User: How does a small binder grip an exposed strand edge, where backbone groups want hydrogen bonds and greasy patches lie among charges? The target is a TPM domain-containing protein from an unclassified Novosphingobium.

Target: MKFRGFAGLLLGASLLMTLGCKGDADATGAPFAASTEQPSGAPLTLQGRVNDAAGALTSDAEERLTRLSEALERTTGHQLVVVTTPSLGEKTISDYTRELGNRWGIGRKGVNDGIIVLVAPRERGARIEIGKGMTEQLPDTVCSEIMEQEMVPHFRRGDYDGGLEAGVSALIARLH

Starting 74-residue minibinder: MLRVDAYVEDGYLIVLVRHTARDGSTSAIILWYNPLEDPNAPYVLFSVVDPDTGEVRRFRLYYEDGEARLEELR

Structure prediction before any mutation:
């Protein structure tokens, strides 16, 4: 695909088919086979409730987000993890987030109450993924409203601290 | 189940994709695109796959008269 537009080859919101990734990278010359060079030995390692692999957050913001996630788990049992990634590579944001959630085991088995907030600054995208046990409290309309109103205005100006703090706070407010 | 919306806010093209899966899980994806990063790109093409049906839907996002337009290609 040789279309101009978003930086990078992952111009596709919610591309969930693994075979589709092979056709999306043609115009930029990115090889599809390189996406199978797995970072499986040491991809993003779960370091805690906040995993700032992109270096997009200050240490103060990491601490505040960690405390918010800890307080949520203490009061409700729900597990919320924040991730920033330096790159999605050849993956869609949906596949990337799902693979992390599955590998890290976010959410309690049988309850399905995991919450993942992921930002990919290079691809200029963000995703909130909610386990099926949370859909009454956090339907997709609420999640999208939070992203539109609380997070993206900050992200547009490079303020990932403010955007993630506002978004996580808003999500937590809907859970009490 | 799959909803795609686009608009312009403060000079940014915003694309919002919302999805509720068959198992009831939900997700929201947002993209923000600054057209000044590539002033020679008068439009953006993207595809979404409906995870429930496998249907591929193609879209063109472009500016017309200072407003974002989202056109499904068929």
């Amino acid at each position: 695909m040789k279309f101009r537009g978003f930086a990078g080859l992952l111009l596709g919101a919610s591309l969930l088919m693994t075979l589709g990734c092979k056709g999306d990278a043609d115009a930029t010359g990115a090889p599809f086979a390189a996406s199978t060079e797995q970072p499986s030995g040491a991809p993003l390692t779960l370091q805690g409730r906040v995993n700032d692999a992109a270096g997009a957050l200050t240490s103060d913001a990491e601490e505040r987000l960690t405390r918010l996630s800890e307080a949520l788990e203490r009061t409700t049992g729900h597990q919320l993890v924040v991730v920033t990634t330096p790159s999605l590579g050849e993956k869609t944001i949906s596949d990337y987030t799902r693979e992390l959630g599955n590998r890290w085991g976010i959410g309690r088995k049988g309850v399905n109450d995991g919450i993942i907030v992921l930002v990919a600054p290079r691809e200029r995208g963000a995703r909130i993924e909610i386990g099926k046990g949370m859909t009454e409290q956090l339907p997709d309309t609420v999640c999208s409203e939070i992203m539109e109103q609380e997070m993206v205005p900050h992200f547009r100006r490079g303020d990932y601290d403010g955007g993630l703090e506002a978004g996580v706070s808003a999500l937590i407010a809907r859970l009490h | 189940m799959l909803r795609v919306d686009a608009y312009v806010e403060d000079g940014y093209l915003i694309v919002l994709v919302r999805h509720t899966a068959r198992d009831g899980s939900t997700s929201a994806i947002i993209l923000w695109y600054n057209p000044l990063e590539d002033p020679n790109a008068p439009y953006v093409l993207f595809s979404v796959v409906d995870p429930d049906t496998g249907e591929v839907r193609r879209f063109r996002l472009y500016y017309e008269d200072g407003e974002a337009r989202l056109e499904e290609l068929r």

Model: It can lay a strand alongside. Here the binder's third strand pairs with the target's Arg124 to Ile130, with side chains reaching a neighboring helix. All structures and binding effects here are computational predictions, not measurements. Mutated residues are the binder's, and their partners the target's.

User: Evaluate leucine in place of Gly24, glutamine in place of Trp32 and aspartate in place of Tyr33. Trp32 lies against Val152, Phe155 and Arg156; the others only graze the target.

Model: Predicted affinity drops sharply, and no reliable pose emerges. Losing the large ring is a plausible cause, though the mutations come together.

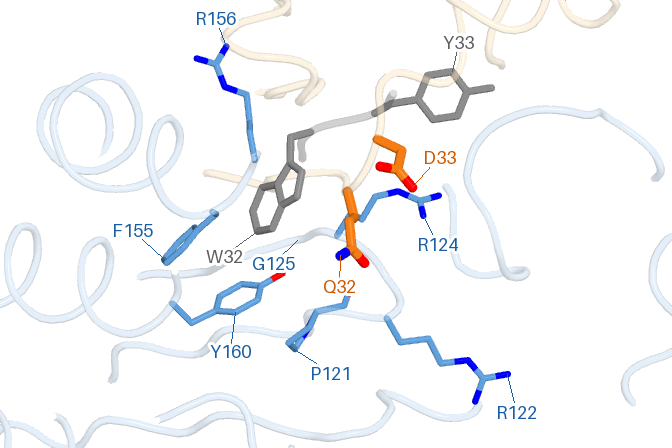
Gln32 and Asp33 overlaid on the earlier pose near target Arg124 and Phe155, with old side chains gray, new ones orange and target residues blue. Throughout, dashed lines are the polar contacts of just the one model drawn; the text follows the consensus of the predictions, so the two can differ.

User: Is glutamate in place of Tyr7, with histidine in place of Ser47, likely to hurt? Tyr7 hydrogen-bonds to Glu148; Ser47 has no steady partner.

Model: No, predicted binding stays about level. Glu7 puts like charge near Glu148 and His47 brushes Ser14, so the tyrosine's bond seems dispensable.

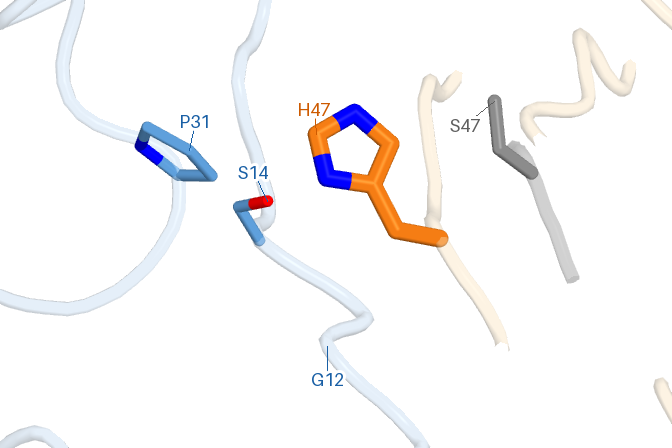
Histidine in place of Ser47, near target Ser14.

User: Does threonine in place of Ile29, with asparagine in place of Asp38, retain, exceed or fall short of the starting binding? Ile29 rests on Ile93 and Arg127; Asp38 has no partner.

Model: It far exceeds it in the prediction, becoming the best design so far. Thr29 keeps Ile93 and hydrogen-bonds to Arg127, while Asn38 stays free. A hydroxyl probably suits that polar neighbor, though the pose also shifts, bringing binder Val49 onto Thr92.

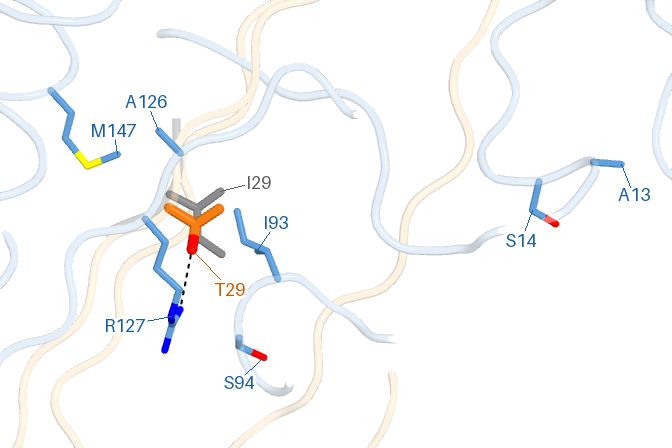
Threonine in place of Ile29, near target Ile93 and Arg127.

User: Do tryptophan in place of Tyr12 and alanine in place of Ser27 make a better or worse binder? Tyr12 bonds to Arg156's backbone, Ser27 to Arg127.

Model: Neither; predicted binding is comparable. Both hydrogen bonds go, but Trp12 still leans on Arg156, Ala27 meets Glu129, and binder Glu9 bonds to Arg156, perhaps compensating.

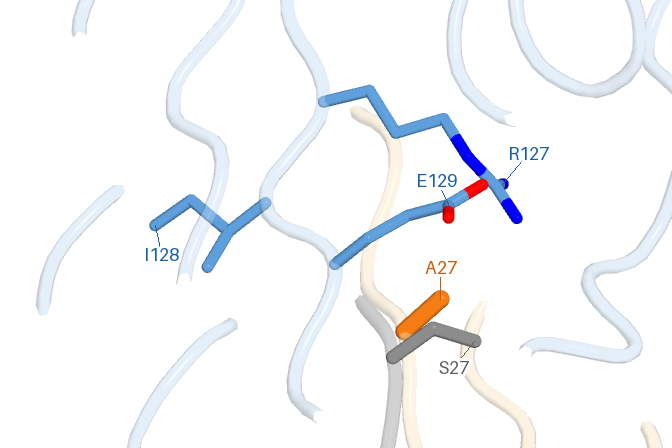
Alanine in place of Ser27, near target Arg127 and Glu129.

User: Evaluate aspartate in place of Ser47, which grazes Thr92, and leucine in place of Pro51, which has no partner.

Model: Predicted affinity decreases. They reach target Leu16 and Leu10 respectively, while binder Thr29 leaves Ile93 and Val49 leaves Thr92. That shift may be the cost.

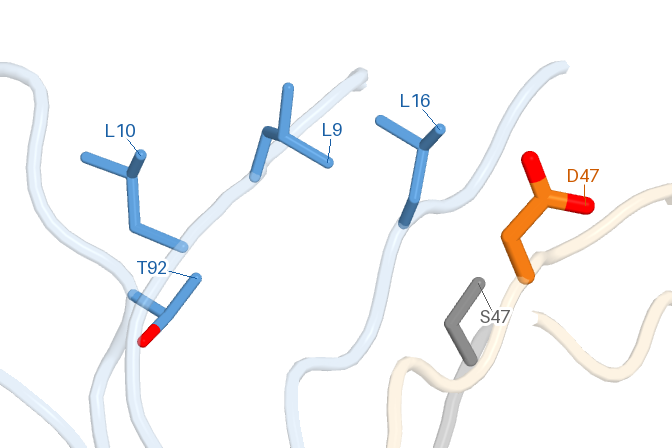
Aspartate in place of Ser47, near target Leu16 and Thr92.

User: Would asparagine in place of Ser27 and tyrosine in place of Leu45 hurt? Ser27 bonds to Arg127; Leu45 makes no steady contact.

Model: Yes, the prediction is weaker binding. Asn27 presses on Arg127 and Glu129 without the hydrogen bond, and Tyr45 finds nothing. Asparagine may be too bulky here.

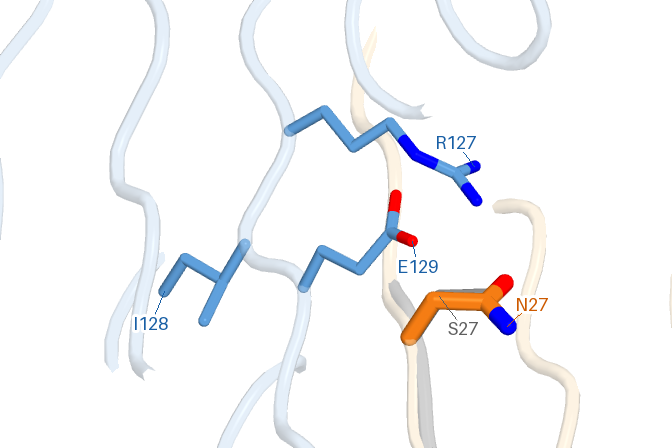
Asparagine in place of Ser27, near target Arg127 and Glu129.

User: How does asparagine in place of Ser27 compare with the best design so far when joined by methionine in place of Tyr12 and valine in place of Leu13? Tyr12 bonds to Arg156; Leu13 has no partner.

Model: It falls short in the prediction. Met12 touches Arg156 but loses the bond. Asn27 does bond to Arg127 here, so a missing bond at 27 cannot explain both declines.

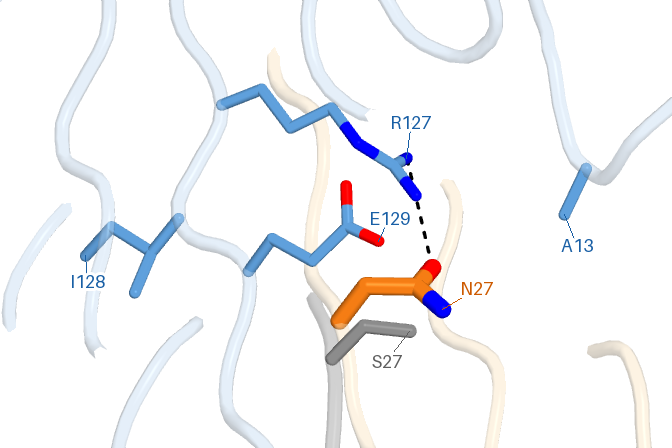
Asparagine in place of Ser27, beside target Arg127 and Ile128.

User: Better or worse with alanine in place of Gly24, glutamine in place of Tyr33 and methionine in place of Phe46? Only Gly24 has a steady contact, a backbone bond to Thr135.

Model: Worse, as modelled. Ala24 keeps that bond and Gln33 bonds to the backbone of Glu123 and Arg124, but packing on Ile93, Thr92 and Ser144 is lost, possibly outweighing the gain.

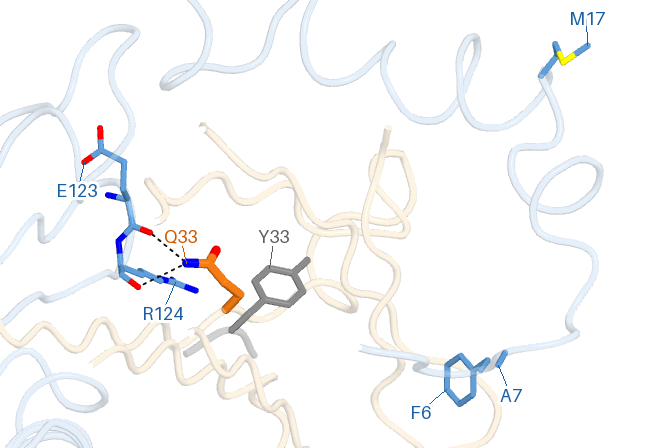
Glutamine in place of Tyr33, near target Glu123 and Arg124.

User: Evaluate valine in place of both Thr26 and Ile30. Thr26 bonds to Thr135 and touches Ile130, Pro139 and Asp140; Ile30 touches Met147, Glu148 and Val152.

Model: Predicted affinity increases, making this the best design so far. Both keep their backbone pairing. Val26 packs against Thr135 and its old neighbors, Val30 trades Glu148 for Ala126, and binder Ile14 reaches Val152. Compact nonpolar groups probably fit well between strand and helix, though neither mutation is isolated.

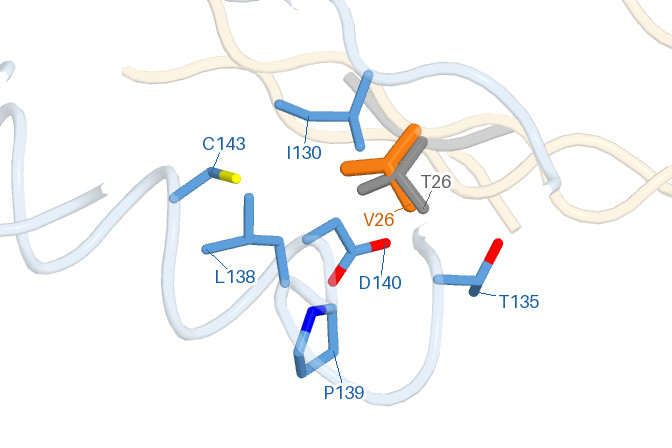
Valine in place of Thr26, near target Ile130, Thr135 and Pro139.

User: Are histidine in place of Asn40 and alanine in place of Leu45 likely to hurt? Asn40 has no partner; Leu45 brushes target Leu15.

Model: No, expected binding is similar. His40 stays free and Ala45 only grazes target Ala25, so both seem peripheral.

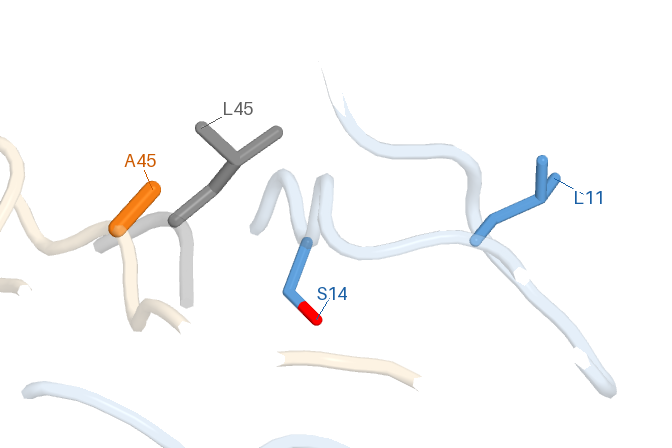
Alanine in place of Leu45, near target Leu11 and Ser14.

User: Do valine in place of Thr20 and phenylalanine in place of Trp32 retain binding? Thr20 hydrogen-bonds to Asp140; Trp32 spans Arg124 to Ala126, Phe155, Arg156 and Tyr160.

Model: Predicted binding falls short. Val20 touches Asp140 without bonding, and the smaller Phe32 loses Ala126, Arg156 and Tyr160. Either loss could be responsible.

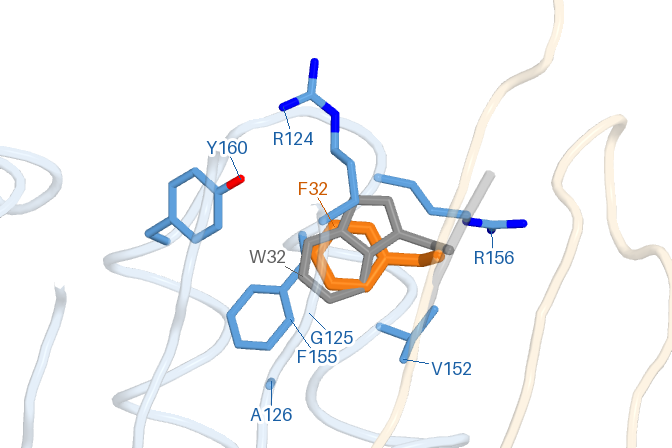
Phenylalanine in place of Trp32, near target Phe155, Arg156 and Tyr160.

User: Better or worse with glutamine in place of Asp23, which rests on Lys132, and leucine in place of Ala41, which has no partner?

Model: Far worse, by prediction. Gln23 scarcely reaches Lys132, Leu41 brushes target Leu11, and Asp140 loses its salt bridge to binder Arg18 and backbone bond to Thr20. Removing an acid beside lysine may contribute, but the contacts don't clearly explain so large a drop.

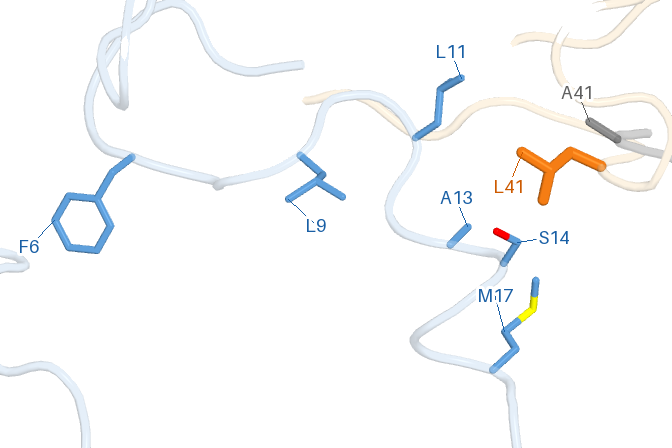
Leucine in place of Ala41, near target Leu11.

User: Evaluate methionine in place of both Leu16 and Arg18, with leucine in place of Tyr62. Leu16 touches Glu148, Arg18 forms a salt bridge with Asp140, and Tyr62 has no partner.

Model: There is no discernible effect on predicted affinity. Met16 adds Ser144 and Met147, Met18 still lies on Asp140, and binder Arg3 takes over the salt bridge, which may offset the loss.

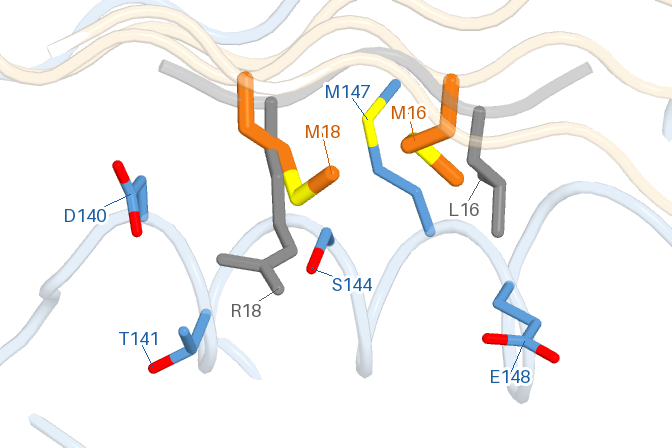
Methionines in place of Leu16 and Arg18, near target Asp140, Ser144 and Glu148.

User: Would threonine in place of Val26, serine in place of Ala28 and arginine in place of Trp32 hurt? The originals pair with the target strand and touch Pro139, Cys143 and Phe155, respectively.

Model: Yes, severely in the prediction, with no dependable pose. The paired strand probably needs its nonpolar face, and Arg32 might be repelled by Arg124 and Arg156.

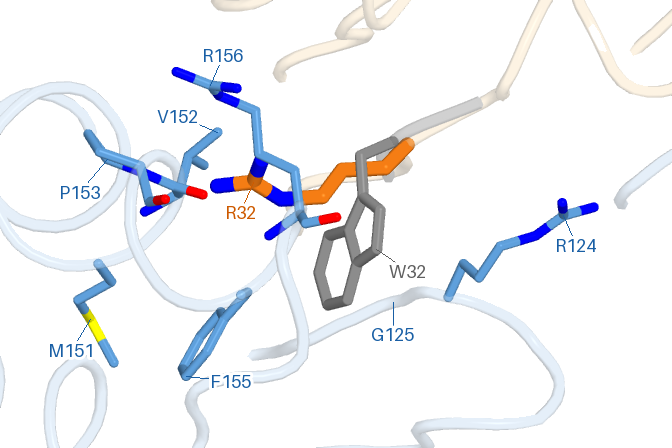
Arginine in place of Trp32, overlaid on the earlier pose near target Arg124, Phe155 and Arg156.

User: Does phenylalanine in place of both Leu2 and Ser25 retain binding? Leu2 has no partner; Ser25 touches Lys132.

Model: It retains it, as computed. Phe2 stays free, while Phe25 settles on Arg98, Glu129 and Ile130, apparently an even exchange.

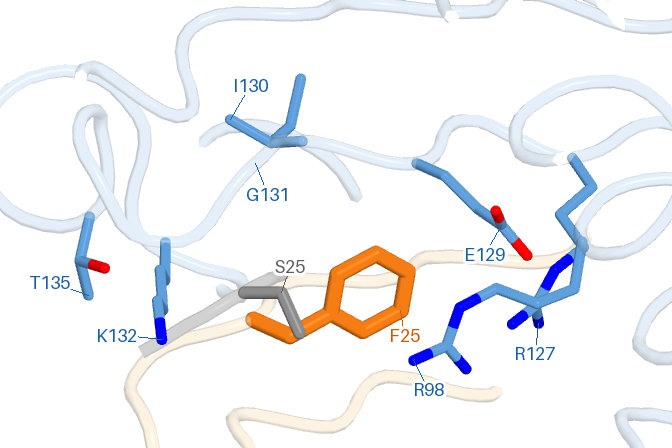
Phenylalanine in place of Ser25, near target Arg98, Glu129 and Lys132.

User: Better or worse with leucine in place of Ala21 and asparagine in place of Glu64, both without steady partners?

Model: Neither; modelled binding is comparable. Both remain off the interface, and the shifted pose loses packing on Lys132 without evident cost.

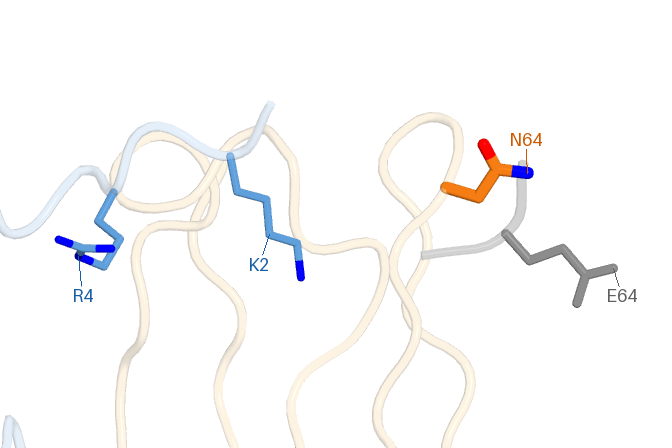
Asparagine in place of Glu64, near target Lys2 and Arg4.

User: Evaluate threonine in place of Val26, phenylalanine in place of Trp32 and glutamate in place of Leu45. Val26 sits against Ile130 and Thr135, Trp32 reaches Arg156 and Tyr160, and Leu45 grazes target Leu15.

Model: Predicted affinity decreases. Thr26 bonds to Leu138's backbone but loses packing on Ile130 and Thr135, Phe32 again covers less, and Glu45 finds nothing. Reduced nonpolar contact is the likely reason.

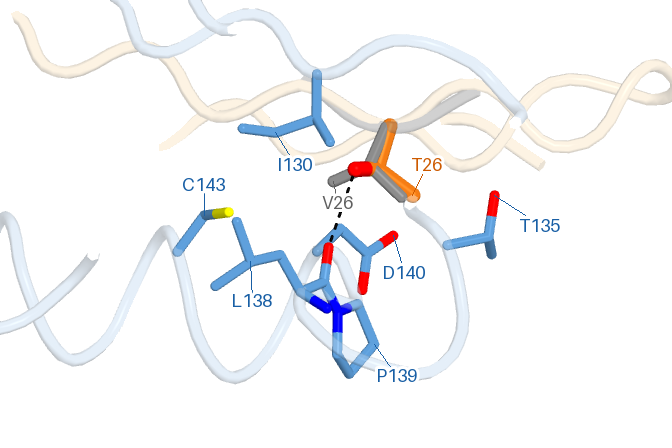
Threonine in place of Val26, near target Ile130, Thr135 and Leu138.

User: Are alanine in place of Ser27, histidine in place of Leu45 and aspartate in place of Ser47 likely to hurt? Ser27 now only skims Arg127 to Glu129 and Asp140, Leu45 grazes target Leu15, and Ser47 has no partner.

Model: No, they are predicted to help, and all carry forward. Ala27 skims the same residues, His45 is free, Asp47 brushes Thr92, and binder Ala28 regains Ser144. These contacts explain little. Ala27 and Asp47 appear in earlier designs that do not improve, so context probably matters.

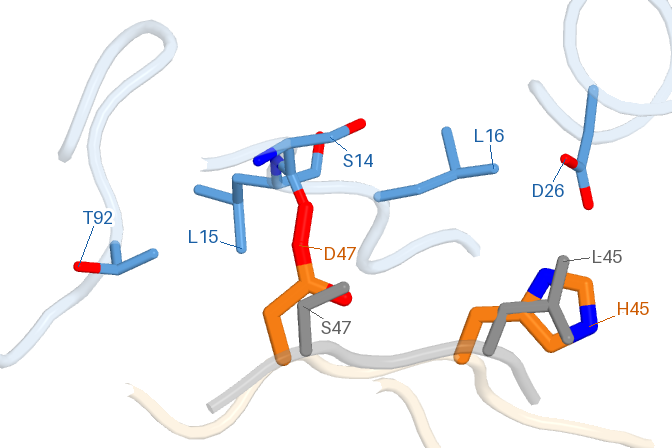
Asp47 and His45 near target Leu15 and Thr92, with the old binder overlaid on the new pose.

User: Which design is best overall?

Model: That one, with a confident modelled interface and far better predicted binding than the start. It carries Val26, Ala27, Thr29, Val30, Asn38, His45 and Asp47.

Final sequence: MLRVDAYVEDGYLIVLVRHTARDGSVAATVLWYNPLENPNAPYVHFDVVDPDTGEVRRFRLYYEDGEARLEELR

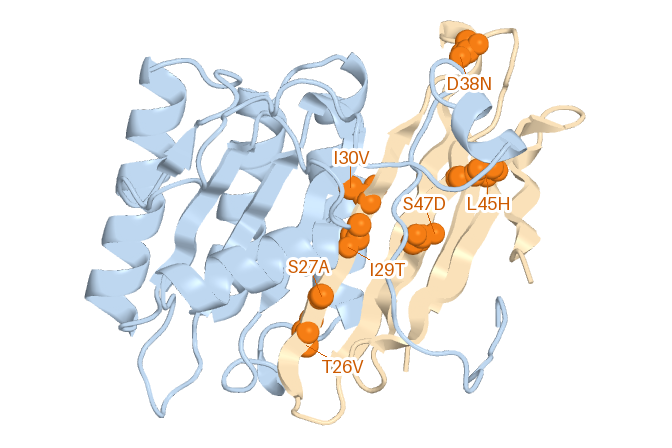
The final complex, with the target pale blue, the binder pale orange and side chains differing from the start as orange spheres.

User: What does this target want from a binder?

Model: The predictions favor a strand whose positions 26, 28, 30 and 32 pair with target Ile130, Ile128, Ala126 and Arg124. They favor compact nonpolar side chains at the first three and tryptophan at 32, against Phe155, Arg156 and Tyr160. On the other face, threonine at 29 suits Arg127, and 27 does best small. Around this strand, binder Glu9 and Asp10 meet Arg156, while Arg18 and Thr20 hold Asp140.

They argue against shrinking Trp32, making its face of the strand polar, or placing asparagine at 27, and suggest caution in replacing Asp23. Every design combines mutations, so each single-position preference remains an inference.